Side-chain swaps in an antibody Fv against an SseB domain protein

The target is an SseB protein N-terminal domain-containing protein from Eubacteriales, possibly just one domain of it: MDEYKNFTEEMLKDGSTLCYLKHRFLSKKTREQLDWLLACLRDSVLIVPTLPVSGKPDFLESDDGVRFLPVFSQEKQLPPDYMEEFDLRRMGIEECVGLAKEYPDCSGLVLDGFTEAMIIEYDLTDAILRIPSRLHPKEEEKGDAEA

The starting Fv, with heavy chain (HC) and light chain (LC), is: VH: QVQLQQSDAELVKPGASVKISCKASGYTSTNYFVHWAKQKPEQGLEWIGYIIPEEGSTKYNEKFKGKATLTADKSSSTAYMQLNSLTSEDSAVYFCKRTLSYHWGQGTTLTVSS VL: DIQMTQSPASLSVSVGETVTITCRASENIDNKLAWYQQKQGKSPQLLVYAASDLVDGVPSRFSGSGSGTQYSLKINSLQSEDFGSYYCQHSYNYPRTFGGGTRLEIK

Numbering runs sequentially along each chain rather than following an antibody scheme, and residues without an HC or LC label belong to the target. All structures and changes in binding here are computed predictions, not measurements.

The site has two main parts. One runs from L51 to E61, where HC CDR1 hydrogen bonds to D58 and to the backbone of F59 and E61. The other is an acidic, largely helical stretch from P79 to D87, met by the CDR3 loops of both chains. HC F33 spans the two, lying against L51, P52, E85 and F86.

1. The first variant swaps HC Y to P at position 102 and LC S to A at position 91, and it ranks lower than the start. HC Y102 in CDR3 rests on P80, a contact the proline does not keep. LC A91 sits against E84 as the serine did, and HC T99 picks up Y82. The lost ring contact or proline's backbone constraint could be responsible, but the swaps are not tested separately.

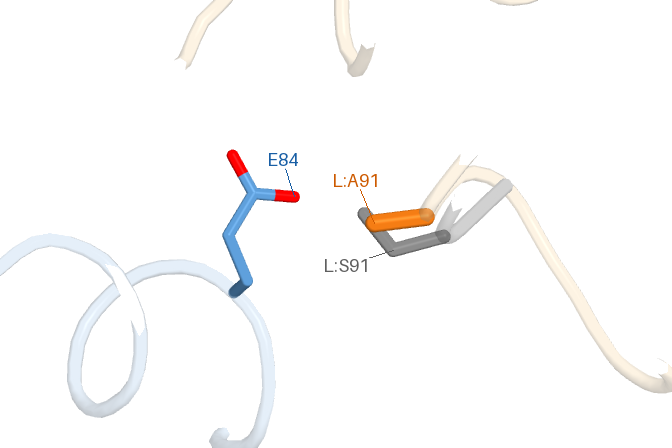
LC S to A at position 91 beside target E84, with the old side chain gray, the new one orange and target residues blue. Only one of the repeated predictions is pictured each time, with dashes for its possible hydrogen bonds; the text counts only contacts that most of the models share.

2. Two HC swaps, T to I at position 30 and F to S at position 33, are predicted to be strongly deleterious. The complex can no longer be modelled with confidence, so only the old contacts offer clues. HC T30 lies against F59 and R67 while its backbone bonds to D58 and F59. Isoleucine replaces its hydroxyl with hydrocarbon, and serine removes the ring spanning the site. Either could matter.

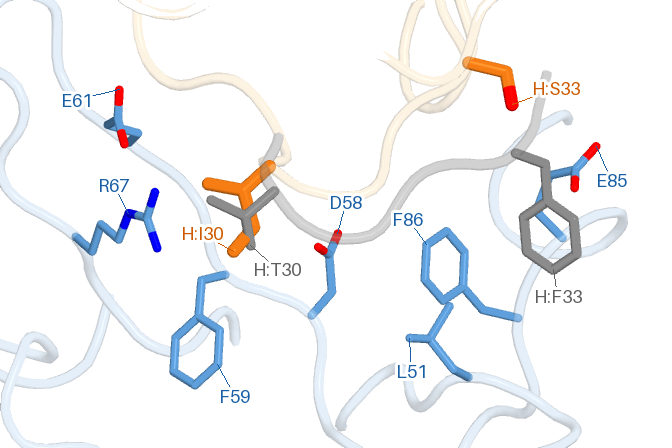
HC T to I at position 30 and F to S at position 33, with target L51, D58, F59, R67, E85 and F86.

3. Pairing HC F to N at position 33 with HC L to V at position 100 ranks far lower, again without a reliable placement. HC L100 in CDR3 reaches P79 and F114, and its backbone bonds to D81. A shorter valine and a polar asparagine plausibly weaken two hydrophobic contact patches at once.

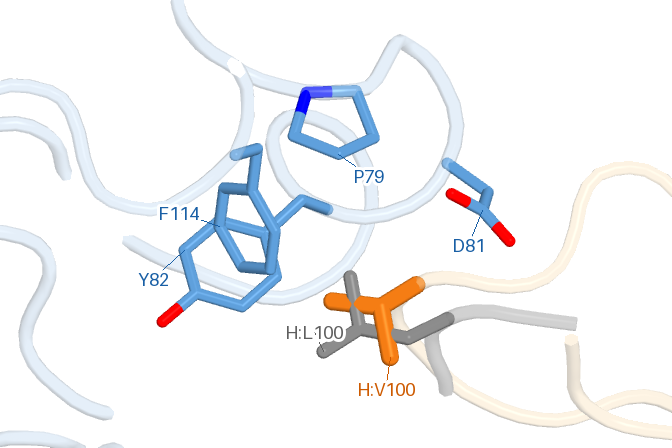
HC L to V at position 100, near target P79, D81, Y82 and F114.

4. A lone swap, HC N to G at position 31, is predicted to be helpful and gives the best design so far. The asparagine in CDR1 touches L51 and D58 and bonds to the P57 backbone. Glycine keeps only the main-chain hydrogen bond to D58, and HC F33 also loses L51. The contacts do not explain the gain, though glycine's freedom may let the loop settle with less strain.

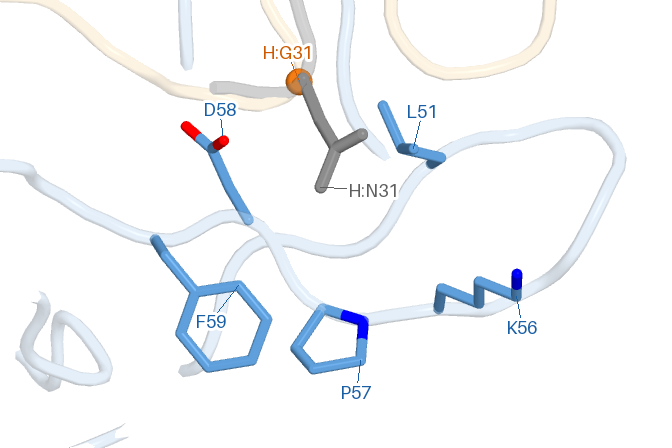
HC N to G at position 31, with target L51, P57, D58 and F59.

5. Three HC swaps come together: T to V at position 28, G to D at position 31 and F to S at position 33. The variant is predicted to be very harmful, and how it sits on the target is uncertain. HC T28 bonds to E61 through its backbone, which valine could in principle also do. The likelier suspects are a new negative charge beside D58 and the missing ring at HC 33.

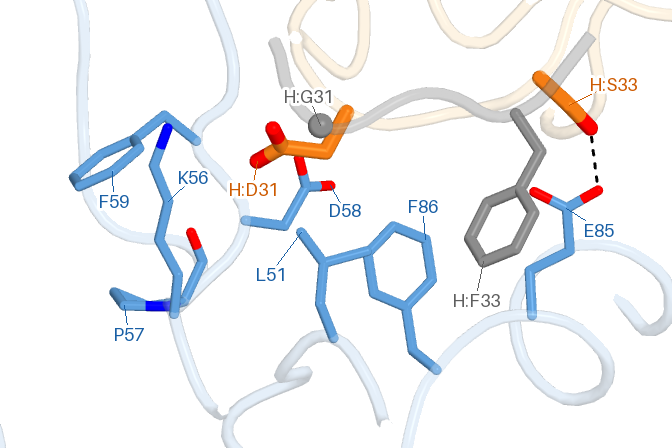
HC G to D at position 31 and F to S at position 33, with target L51, D58, F59, E85 and F86.

6. This variant combines HC S to A at position 57, LC Y to R at position 94 and LC P to I at position 95. It ranks higher, and all three swaps carry forward with HC G31. None of the old residues makes a lasting target contact. Now LC R94 in CDR3 lies along P52 and E85, bonds to the E85 backbone and forms a salt bridge with D87. HC A57 only grazes V53, and LC I95 stays clear of the target. Nearby, LC R96 trades its bond to the E84 backbone for salt bridges with E84 and E85, while HC H35 loses its packing against E85. The new arginine suits this acidic surface, but the credit belongs to the set.

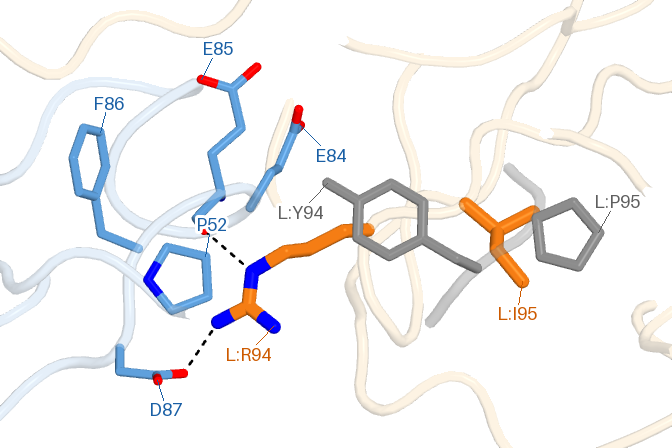
LC Y to R at position 94 and P to I at position 95, with the old binder laid onto the new pose, near target P52, E84, E85 and D87.

7. Swapping HC S to F at position 29, HC T to K at position 99 and LC S to R at position 91 ranks far below the best design so far. No dependable model of the complex emerges. The originals are all small: HC S29 bonds to D58, HC T99 touches D81 and bonds to E85, and LC S91 sits against E84. The larger replacements may simply not fit, even where a positive charge looks complementary.

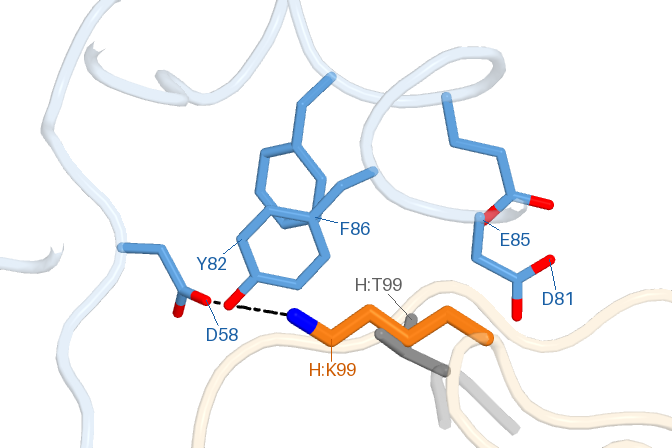
HC T to K at position 99, with target D81, Y82, E85 and F86.

8. On its own, HC Y to L at position 102 is predicted to be neutral and is not kept. Leucine only brushes P80, where tyrosine rests against it. That ring contact therefore seems dispensable, which suggests its loss alone does not account for variant 1.

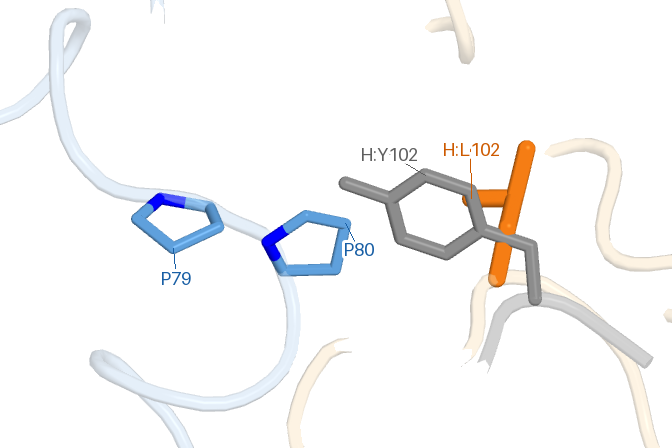
HC Y to L at position 102, beside target P79 and P80.

9. The swap of LC S to P at position 91 is predicted to be harmless, with no real gain, so serine stays. Proline still meets E84. LC R94 adds a bond to the F86 backbone, while HC F33 loses F86 and LC L46 loses P80. These shifts may offset each other, and the serine hydroxyl does not appear essential.

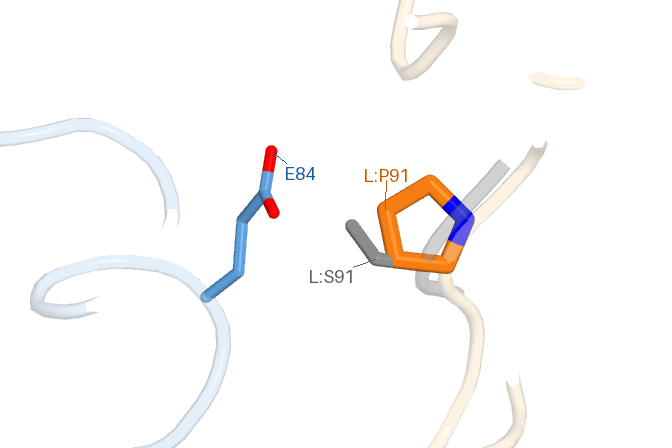
LC S to P at position 91, against target E84.

10. With HC F to H at position 33 and HC S to Y at position 101, the design ranks lower. Histidine keeps the contacts with P52, E85 and F86 and adds a bond to the E85 backbone. Tyrosine, like the serine, makes only glancing contact with D81. The contacts give no clear cause, but burying a more polar ring or fitting a bulky residue into HC CDR3 could carry a cost.

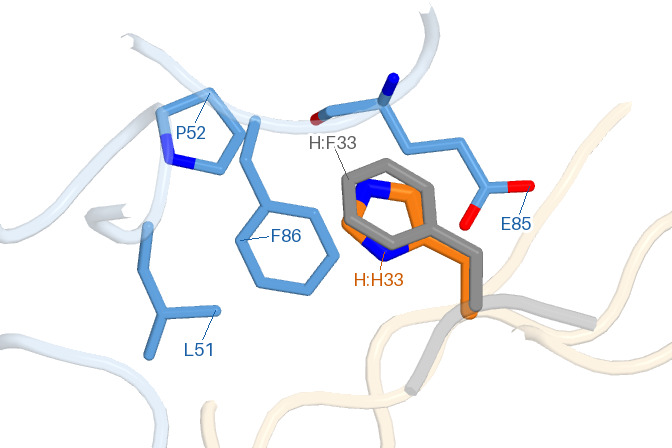
HC F to H at position 33, with target L51, P52, E85 and F86.

11. Taken alone, HC T to W at position 99 is predicted to be deleterious. Tryptophan keeps D81 and reaches Y82 and F114, but gives up the hydrogen bond to E85. Its neighbours shift too: HC K97 loses its salt bridge with D81, HC L100 loses P79 and LC S91 loses E84, although LC Y49 gains M83. The big ring seems to win its own contacts by displacing others.

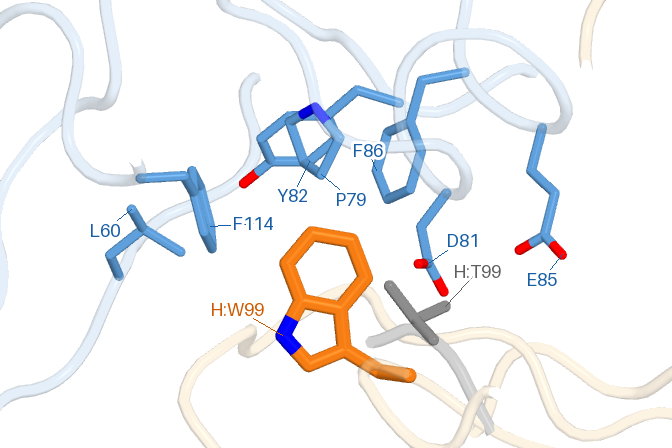
HC T to W at position 99, among target P79, D81, Y82, E85 and F114.

12. Two LC swaps, N to K at position 31 and R to Y at position 94, are predicted to be harmful. LC 31 in CDR1 has no stable target contact either way. The restored tyrosine still lies against P52 and E85, but it loses the E85 backbone bond and offers D87 a hydrogen bond in place of a salt bridge. Together with variant 6, this suggests that the arginine matters, though neither variant isolates it.

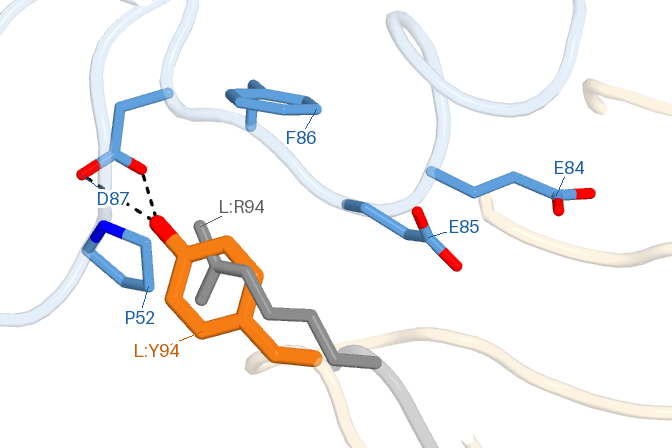
LC R to Y at position 94, with target P52, E85, F86 and D87.

13. Next come HC T to N at position 30, HC A to G at position 57 and HC L to A at position 100, which together rank lower. Asparagine keeps the main-chain bonds to D58 and F59, but not threonine's side-chain bonds to them or its packing on F59 and R67. Alanine holds P79 and D81 but falls short of F114, and glycine drops the faint V53 contact. LC S91 gains a bond to E84, which apparently cannot make up for the thinner interface.

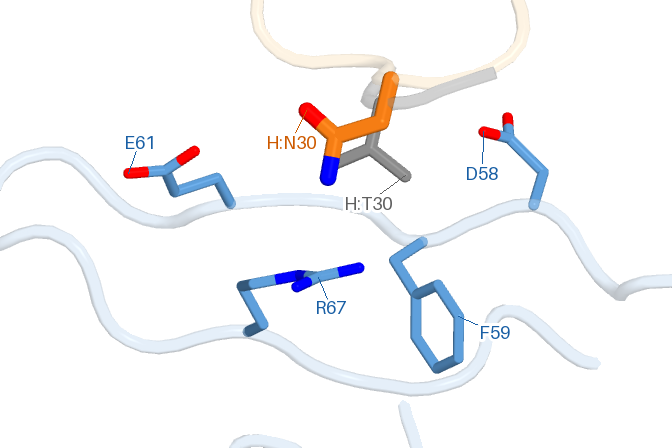
HC T to N at position 30, with target D58, F59, E61 and R67.

14. The LC swaps I to V at position 29 and R to F at position 96 are predicted to be beneficial, and both are kept. LC 29 in CDR1 stays away from the target. LC R96 in CDR3 has salt bridges with D81, E84 and E85, whereas phenylalanine simply packs against E84 and E85. Charge pairs must repay the cost of shedding water, so a ring lying on the glutamates' carbon chains may be the better bargain. An indirect effect of the valine remains possible.

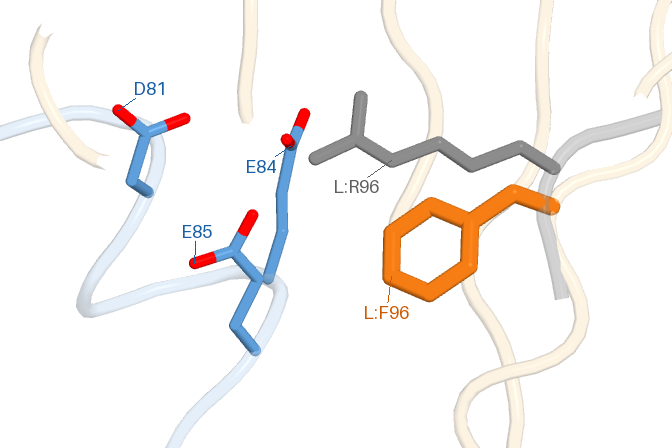
LC R to F at position 96, with target D81, E84 and E85.

Variant 14 is the best overall, ranking far higher than the start with a confidently modelled interface. It carries HC G31 and A57 along with LC V29, R94, I95 and F96: VH: QVQLQQSDAELVKPGASVKISCKASGYTSTGYFVHWAKQKPEQGLEWIGYIIPEEGATKYNEKFKGKATLTADKSSSTAYMQLNSLTSEDSAVYFCKRTLSYHWGQGTTLTVSS VL: DIQMTQSPASLSVSVGETVTITCRASENVDNKLAWYQQKQGKSPQLLVYAASDLVDGVPSRFSGSGSGTQYSLKINSLQSEDFGSYYCQHSYNRIFTFGGGTRLEIK

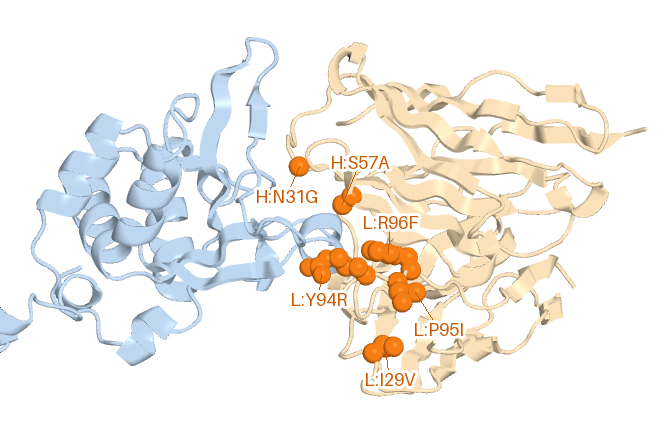
The final complex, with the target pale blue, the binder pale orange and side chains that differ from the start as orange spheres.

Along target D58 to E61, the predictions favor a compact HC CDR1 that makes backbone hydrogen bonds, with hydroxyls at HC 29 and 30 and glycine at HC 31. They favor phenylalanine at HC 33 over P52, E85 and F86, and leucine at HC 100 to reach P79 and F114. Every variant replacing either ranks lower, though always alongside other swaps.

On the acidic stretch, the models favor charge in particular places: HC K97 pairs with D81 and LC R94 with D87, while an aromatic LC F96 covers E84 and E85. HC H35 and the small HC T99 supply hydrogen bonds to E85. HC 102 tolerates leucine and LC 91 tolerates proline. The predictions argue against bulk at HC 99 and, less directly, against small or polar residues at HC 33, shorter ones at HC 100, and adding positive charge merely because an acid is nearby.